# A nanobody against fungal dephospho-CoA kinase, replacement by replacement

The target, dephospho-CoA kinase (COAE) from Fungi incertae sedis, possibly one domain of it: MPTTCHRPRDELIECVLKSDCVRIQKHTVKECLQDPELIKTLPENCQAIRFSFLECKRSLLDMRRRFRGPKAS

The starting nanobody: EVQLVESGGGVVQPGGSLRLSCAASGFTFRKYDMSWVRQAPGKGPEWVSWIVNGGDITFYADSVKGRFTISRDNSKNTLYLQMNSLRPEDTALYYCARDTGILGDPGFDYSSQGTLVTVSS

Predicted complex (target, then binder):
Amino acid sequence: MPTTCHRPRDELIECVLKSDCVRIQKHTVKECLQDPELIKTLPENCQAIRFSFLECKRSLLDMRRRFRGPKAS
Amino acid sequence: EVQLVESGGGVVQPGGSLRLSCAASGFTFRKYDMSWVRQAPGKGPEWVSWIVNGGDITFYADSVKGRFTISRDNSKNTLYLQMNSLRPEDTALYYCARDTGILGDPGFDYSSQGTLVTVSS
């Protein structure tokens, strides 16, 4: 079981860097992944990698009972 | 400044339904993945459900899959949890939590205070 999701994260970053969102629209990788409308513009292979990254993060949440202590609002 | 305020908890019989809401302010809600977390008496926190920033992908813990539905309305800065077919084992303090970041490891940096859901016959 992975203890982090760095590999799929790095693959996602690499894919988004090559996308039109970054190369043509001149957004940052983070902007392309934080804006739902920009996410829709990413190519199908980036969408597949994004899903793999999300599944990795979900599996880490499922496996742990310890959470970082969130700040109360 | 970041605030998450939940509502909708209460007492319900087994088989019943409740809908929880979480109102967000002090940050750009549509940019963050969000989760519901619960903590039963005497137990540690348990992740319940997760929704991505655009709302198009959702995940559920196996214990609630098929019974709970997470949703969000980015225009109203609000997160929801529809809980159906409730069981006594669902009794817990439920709170919403903001994910630490889109490219980070899983974790939460802010959470609400929680609303109590009691399922008893």
């Amino acid at each position: 079981m992975p203890t982090t999701c760095h590999r799929p994260r790095d693959e996602l970053i690499e894919c988004v860097l090559k996308s039109d969102c970054v190369r043509i629209q001149k957004h940052t990788v983070k902007e392309c992944l934080q804006d739902p409308e920009l996410i829709k513009t990413l190519p199908e292979n980036c969408q597949a990698i994004r899903f793999s990254f999300l599944e990795c993060k979900r599996s880490l949440l499922d496996m742990r009972r310890r959470f970082r202590g969130p700040k109360a609002s | 400044e970041v605030q998450l305020v939940e509502s909708g908890g209460g007492v319900v019989q087994p088989g019943g339904s409740l809908r929880l809401s979480c109102a967000a302010s002090g940050f750009t809600f549509r940019k963050y993945d969000m989760s519901w977390v619960r903590q039963a008496p005497g137990k540690g926190p348990e992740w319940v459900s997760w929704i991505v920033n655009g709302g198009d992908i959702t995940f559920y813990a196996d214990s609630v899959k098929g019974r709970f539905t997470i949703s969000r309305d980015n225009s109203k800065n609000t997160l929801y949890l529809q809980m159906n077919s409730l069981r006594p084992e669902d009794t817990a303090l439920y709170y919403c939590a903001r994910d630490t970041g889109i490219l980070g490891d899983p974790g939460f940096d802010y959470s609400s205070q929680g609303t109590l859901v009691t399922v008893s016959s």

The site combines a helical surface with a loop near the target's C terminus. The helices offer hydrophobic Leu33, Phe51, Leu54 and Leu61 alongside charged Lys57 and Arg58, and are met mainly by the binder's complementarity-determining regions (CDRs). Phe67, in the target's loop, rests against the nanobody framework.

Numbering is sequential along each chain and follows no antibody scheme. Nothing here is measured: structures and outcomes alike come from a prediction model. Each step alters the incumbent, the best design so far, and is judged against it.

## Step 1: Phe59 to Leu, Gly104 to Gln

Leucine in place of Phe59, beside CDR2, and glutamine in place of Gly104, in CDR3, give a poorer predicted binder. Leucine keeps target Phe51, Glu55 and Arg58 but misses Leu54, suggesting that the broader ring covers this helix better. Glutamine adds no contact, and binder Pro106 leaves target Leu61, so either replacement may be responsible.

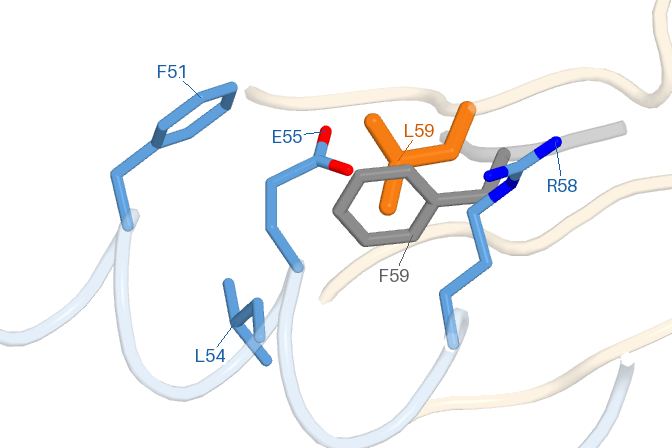
Leucine (orange) in place of Phe59 (gray), with target Phe51, Leu54, Glu55 and Arg58 in blue. Only one of the repeated predictions is pictured each time, with dashes for its possible hydrogen bonds; some don't hold up in repeat predictions, and the text doesn't count them.

## Step 2: Val52 to Trp, Tyr110 to Trp

With tryptophan in place of both Val52 in CDR2 and Tyr110 in CDR3, predicted binding is greatly reduced. The original residues lie against target Leu54 and Lys71, respectively. The variant cannot be placed reliably, so crowding by the large rings is only a conjecture.

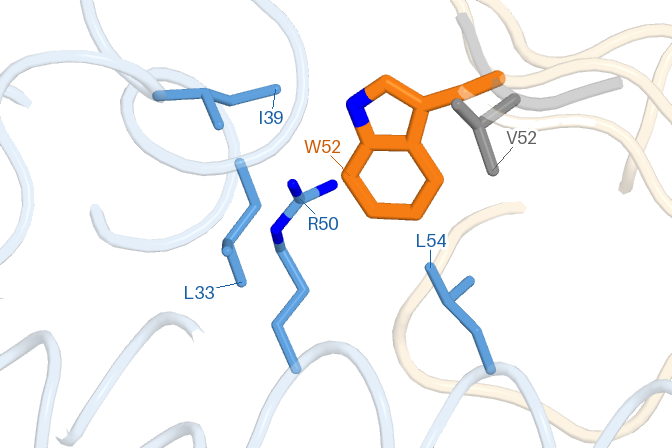
Tryptophan in place of Val52, with target Leu33, Ile39, Arg50 and Leu54.

## Step 3: Arg30 to Ser, Asp109 to Leu

Serine in place of Arg30 in CDR1 and leucine in place of Asp109 in CDR3 are predicted to impair binding. Short, neutral serine cannot keep arginine's salt bridge to target Asp35, a plausible cost. Position 109 only grazes target Lys71 in either form.

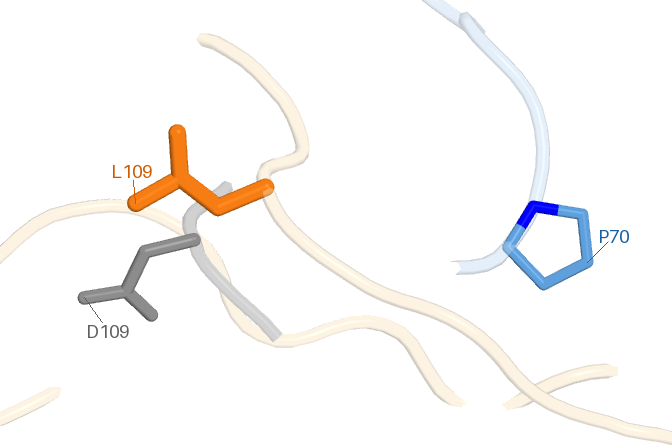
Leucine in place of Asp109, with target Pro70.

## Step 4: Trp50 to Tyr

Tyrosine in place of Trp50, at the start of CDR2, makes a better predicted binder and is carried forward. Both rings meet target Leu54, Lys57 and Leu61. The smaller one may fit more comfortably, though the unchanged partners leave the gain unexplained.

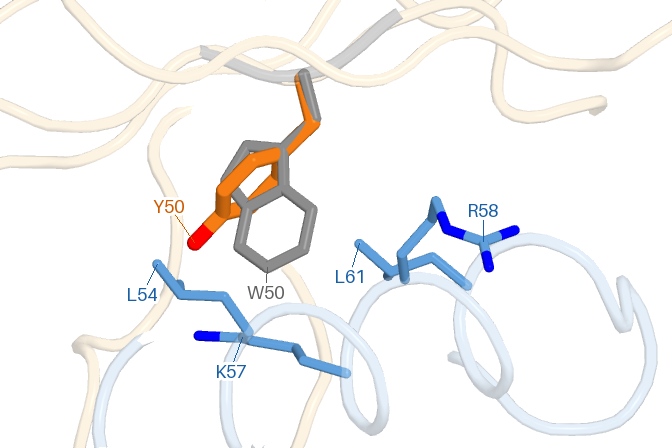
Tyrosine in place of Trp50, with target Leu54, Lys57, Arg58 and Leu61.

## Step 5: Arg30 to Trp, Tyr32 to Gln

Predicted binding falls sharply with tryptophan in place of Arg30 and glutamine in place of Tyr32, both in CDR1. Tryptophan lies on target Asp35 and Pro36, which the incumbent's arginine only skims, while glutamine gives up a faint contact with target Gln34. A bulky ring may suit the acidic Asp35 poorly, or the tyrosine may support CDR1's shape.

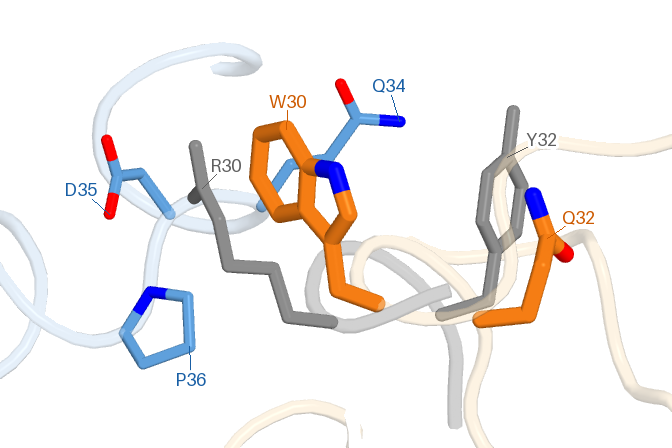
Tryptophan and glutamine in place of Arg30 and Tyr32, with target Gln34, Asp35 and Pro36.

## Step 6: Asp99 to Tyr

Tyrosine in place of Asp99, at the base of CDR3, reduces predicted binding. A salt bridge to target Lys57 becomes simple packing, and the backbone of binder Gly101 loses its hydrogen bond to that lysine. The ring appears a poor substitute for polar partners around the charged amine.

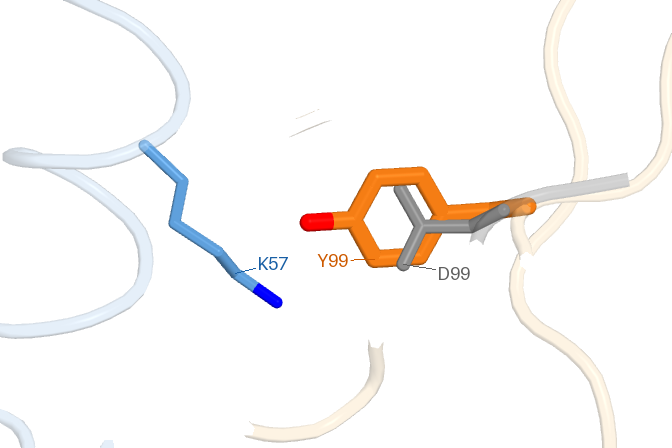
Tyrosine in place of Asp99, with target Lys57.

## Step 7: Val52 to Glu, Gly54 to Ile

Glutamate in place of Val52 and isoleucine in place of Gly54 yield a much poorer predicted binder. In the incumbent, these CDR2 residues rest on target Leu54 and brush target Pro36, respectively. No dependable complex emerges; a charge beside leucine, or branching in a tight turn, could be the difficulty.

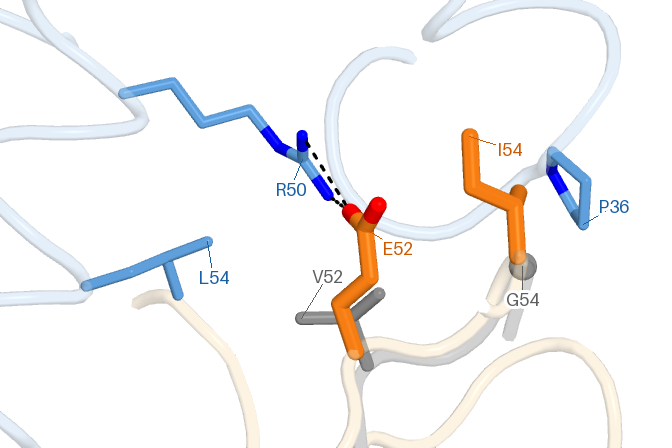
Glutamate and isoleucine in place of Val52 and Gly54, with target Pro36, Arg50 and Leu54.

## Step 8: Phe108 to Tyr

With tyrosine in place of Phe108 in CDR3, predicted binding is essentially unchanged, and the incumbent stays. The ring keeps target Phe67 and exchanges Leu61 for Gly69, apparently an even trade between helix and loop.

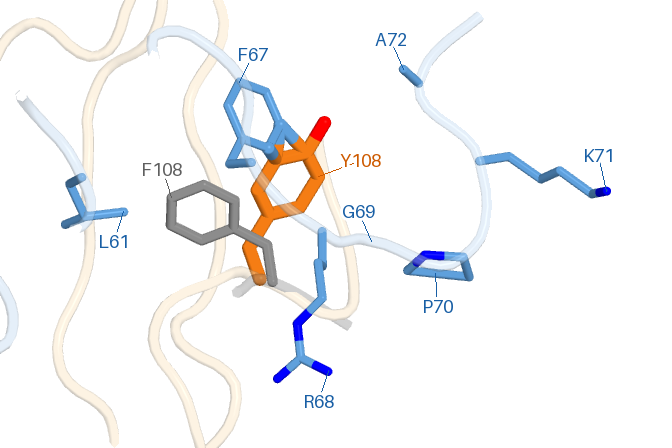
Tyrosine in place of Phe108, with target Leu61 and Phe67 through Ala72.

## Step 9: Phe108 to Tyr, Tyr110 to Arg

Tyrosine in place of Phe108, now with arginine in place of Tyr110, leaves predicted binding about level, and neither is kept. Tyr108 merely skirts target Arg68 to Pro70, and arginine finds no lasting partner. Tyr110 only grazes target Lys71 and Ser73 in the incumbent, so it probably has little to lose.

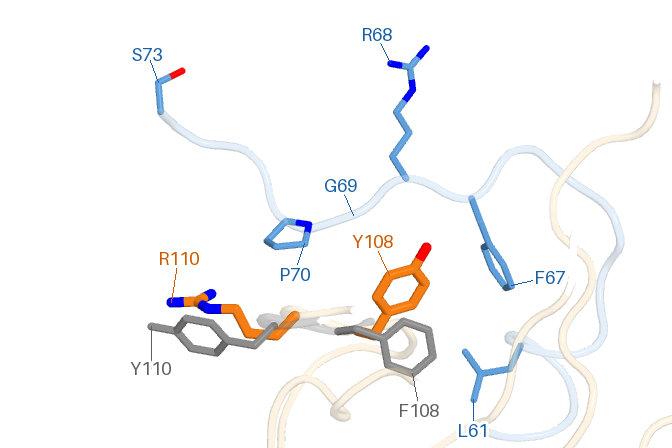
Tyrosine and arginine in place of Phe108 and Tyr110, with target Leu61, Phe67 through Pro70, and Ser73.

## Step 10: Lys31 to Asn, Gly54 to Trp

Asparagine in place of Lys31 in CDR1 and tryptophan in place of Gly54 are predicted to impair binding severely. Position 31 stays on target Gln34. Tryptophan gains packing on target Pro36 and Ile39, but binder Asn53 loses its hydrogen bond to the backbone of target Leu33, suggesting that bulk displaces the CDR2 turn.

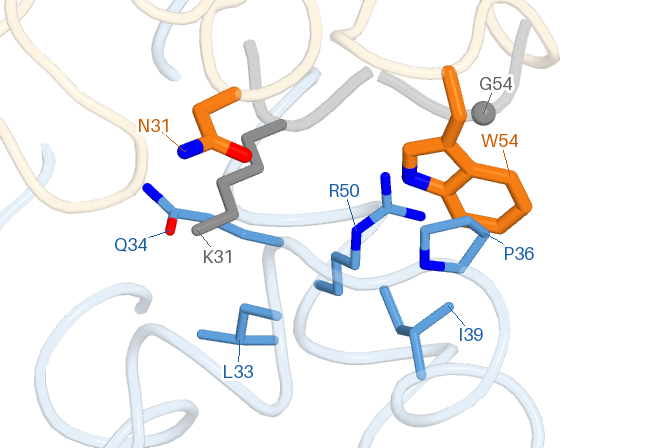
Tryptophan and asparagine in place of Gly54 and Lys31, with target Leu33, Gln34, Pro36 and Ile39.

## Step 11: Lys31 to Leu, Ile102 to Trp

The design with leucine in place of Lys31 and tryptophan in place of Ile102, in CDR3, is a far poorer predicted binder. Leucine adds target Asp35, and tryptophan spreads from target Leu33 onto Val29, Lys30 and Gln34. Yet binder Asn53 and Leu103 both lose their hold on Leu33, so the added packing may come at their expense.

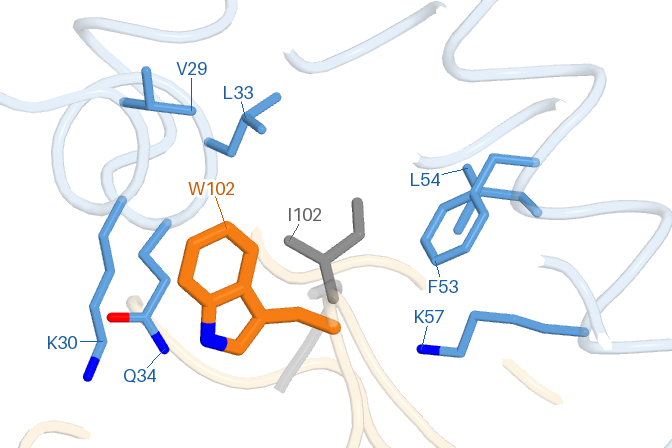
Tryptophan in place of Ile102, with target Val29, Lys30, Leu33 and Gln34.

## Step 12: Asn53 to Pro, Leu103 to Phe

Proline in place of Asn53 in CDR2 and phenylalanine in place of Leu103 in CDR3 greatly reduce predicted binding. Proline keeps target Pro36 but cannot donate a hydrogen bond to target Leu33. Phenylalanine retains target Ile13 while trading Arg9 and Leu33 for Lys30, and binder Gly101 loses its bond to target Lys57. Either replacement could account for the decline.

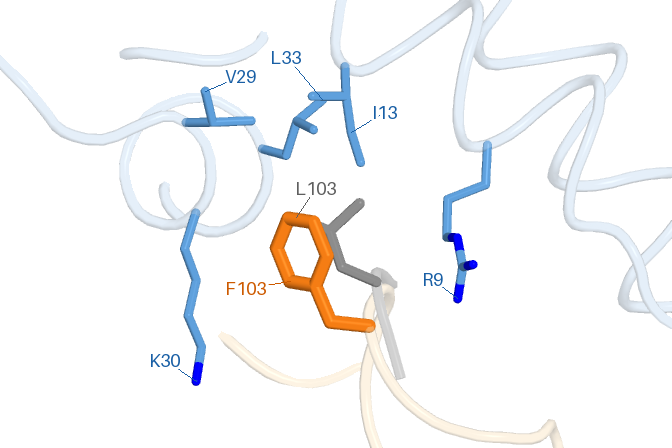
Phenylalanine in place of Leu103, with target Arg9, Ile13, Lys30 and Leu33.

## Step 13: Asn53 to Gly, Thr100 to Gly

Predicted binding is reduced by glycine in place of both Asn53 and Thr100. The hydrogen bond to target Leu33 disappears again, and contact with target Pro36 fades. Position 100 has no stable partner either way, which points toward Asn53, although a more flexible CDR3 could contribute.

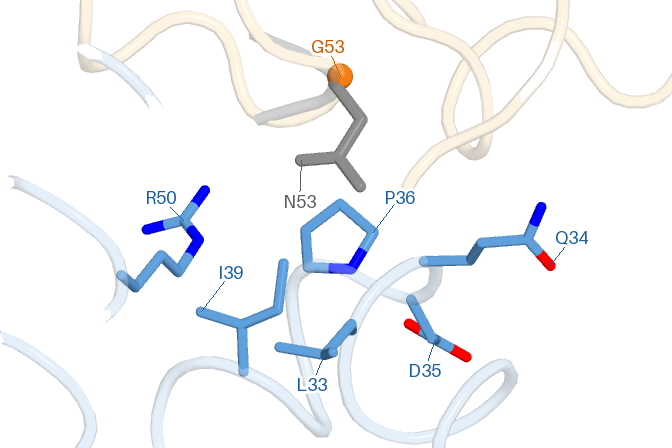
Glycine in place of Asn53, with target Leu33 through Pro36.

## Step 14: Lys31 to His, Ile102 to Val

Histidine in place of Lys31 and valine in place of Ile102 are predicted to improve binding, and both enter the incumbent. Histidine keeps target Gln34, while valine, though smaller than isoleucine, meets Gln34 as well as target Leu33. The binder shifts, and its Phe108 leaves target Phe67. A shorter side chain may let CDR3 settle closer, but the two effects cannot be separated.

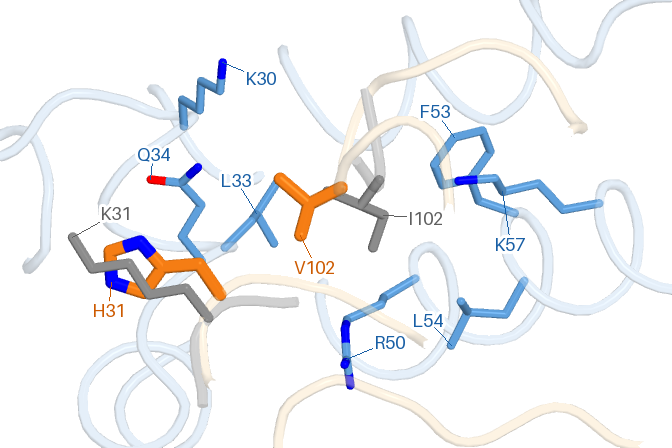
Valine and histidine in place of Ile102 and Lys31, with target Leu33, Gln34 and Lys57.

## Step 15: Gly104 to Ser, Phe108 to Asn

With serine in place of Gly104 and asparagine in place of Phe108, predicted binding is improved, and both are retained. The serine's backbone bonds to target Lys57. Asparagine leaves target Leu61 for Phe67 and Arg68, forming hydrogen bonds with the latter; an amide suits exposed loop backbone.

The binder shifts again, bringing its Ser35, Val37 and Trp47 onto target Phe67. Together these gains seem to outweigh losing some helix packing and the salt bridge from binder Asp99 to target Lys57.

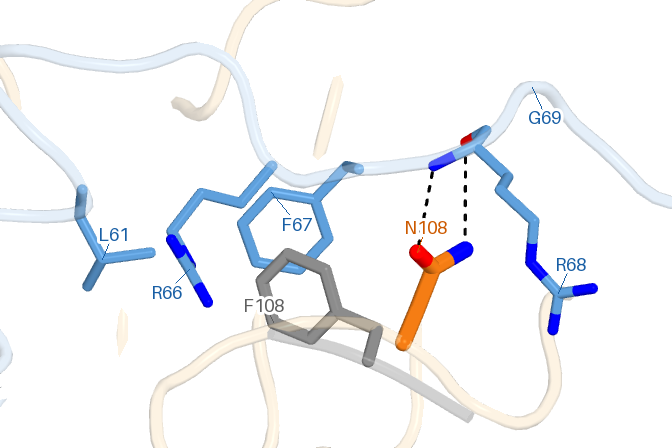
Asparagine in place of Phe108, with target Leu61 and Arg66 through Gly69.

## Step 16: Gly101 to Trp, Leu103 to Thr

Tryptophan in place of Gly101 and threonine in place of Leu103 make a much poorer predicted binder. Tryptophan takes over leucine's patch on target Ile13, Lys30 and Leu33, leaving threonine scarcely engaged. Glycine's backbone bond to target Lys57 goes, as does binder Asp62's salt bridge to target Arg58. Covering the patch from another position apparently disturbs the wider fit.

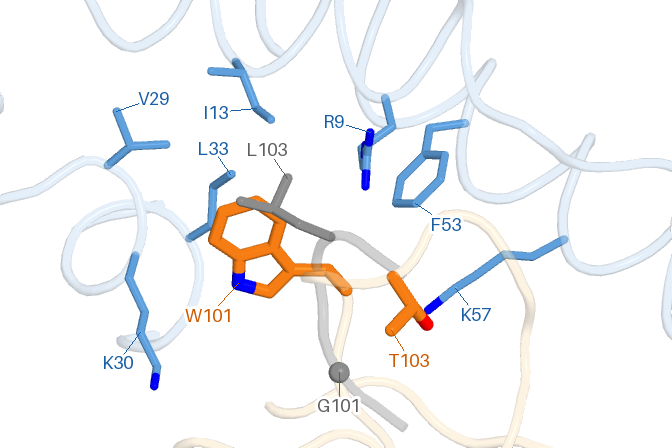
Tryptophan and threonine in place of Gly101 and Leu103, with target Ile13, Lys30, Leu33 and Lys57.

## Step 17: His31 to Lys, Ile57 to Leu

Lysine in place of His31, a reversion, and leucine in place of Ile57 in CDR2 are predicted to impair binding greatly. Each keeps its target partner, Gln34 and Phe51 respectively, so local contacts offer no explanation. Elsewhere, binder Tyr60 and Asp62 lose polar bonds to target Arg58, and binder Val102 loses its backbone bond to target Lys57.

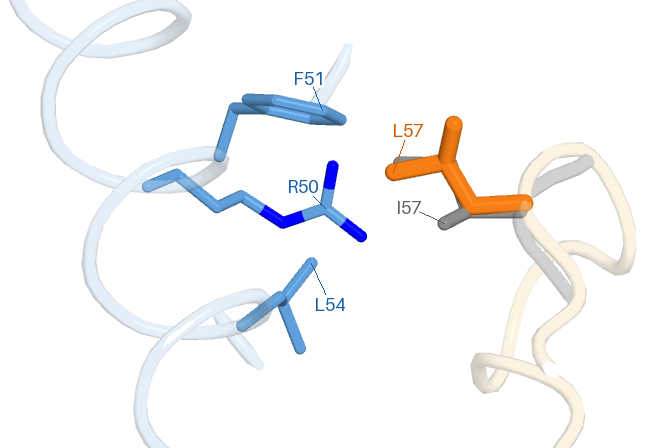
Leucine in place of Ile57, with target Arg50, Phe51 and Leu54.

## Step 18: Val102 to His

Histidine in place of Val102 sharply reduces predicted binding. Valine lies against target Leu33 and Gln34 and bonds through its backbone to target Lys57, whereas histidine holds no consistent contact. Bonds to target Arg58 also go, and the return of binder Asp99's salt bridge does not compensate. This lone replacement suggests that a larger, polar ring fits poorly here.

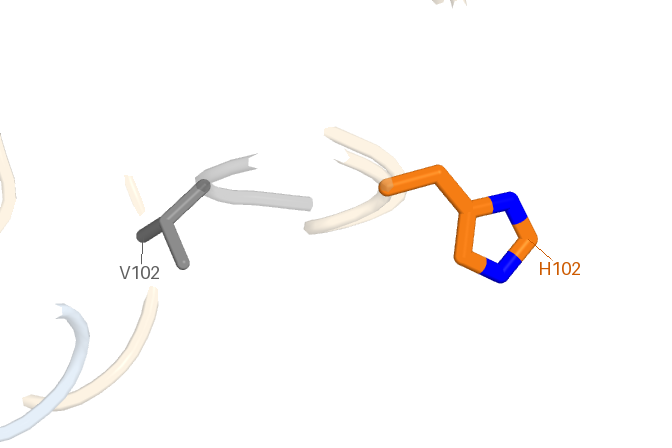
Histidine in place of Val102, with the old binder laid onto the new pose.

## The resulting design

The best design is the incumbent from step 15, a far better predicted binder than the start, with a confidently modelled interface. It carries His31, Tyr50, Val102, Ser104 and Asn108.

Its sequence: EVQLVESGGGVVQPGGSLRLSCAASGFTFRHYDMSWVRQAPGKGPEWVSYIVNGGDITFYADSVKGRFTISRDNSKNTLYLQMNSLRPEDTALYYCARDTGVLSDPGNDYSSQGTLVTVSS

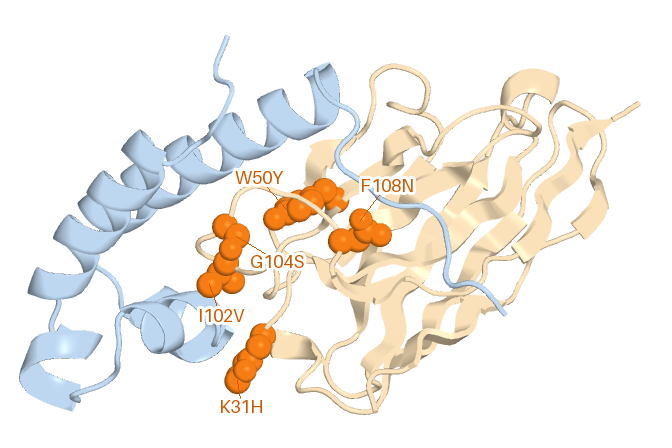
The final complex, with the target pale blue, the binder pale orange and side chains that differ from the start as orange spheres.

## What this target wants from a binder

On the helices, the predictions favor hydrophobic side chains of modest size: binder Val102 and Leu103 around target Leu33, Val52 on target Leu54, and Ile57 on target Phe51. Aromatic rings suit binder positions 50 and 59, and Tyr50 is the only gain traced to a single replacement.

The favored polar contacts rely heavily on backbone. Binder Asn53 bonds to the main chain of target Leu33 and Gln34, with binder His31 alongside. The backbone of binder Gly101, Val102 and Ser104 engages target Lys57, where a salt bridge appears dispensable, and binder Tyr60 and Asp62 hold target Arg58. At the target's loop, the preferred arrangement has an amide at binder position 108 bonding to Arg68 while the framework cradles Phe67.

The predictions argue against removing the binder's Asn53 amide, placing rings at 99, 101 or 102, or enlarging 52 and 54, although much of this evidence comes from paired replacements. Every variant that introduces tryptophan fares far worse, even where it adds packing. What they favor is a compact side chain that leaves its neighbors' hydrogen bonds intact.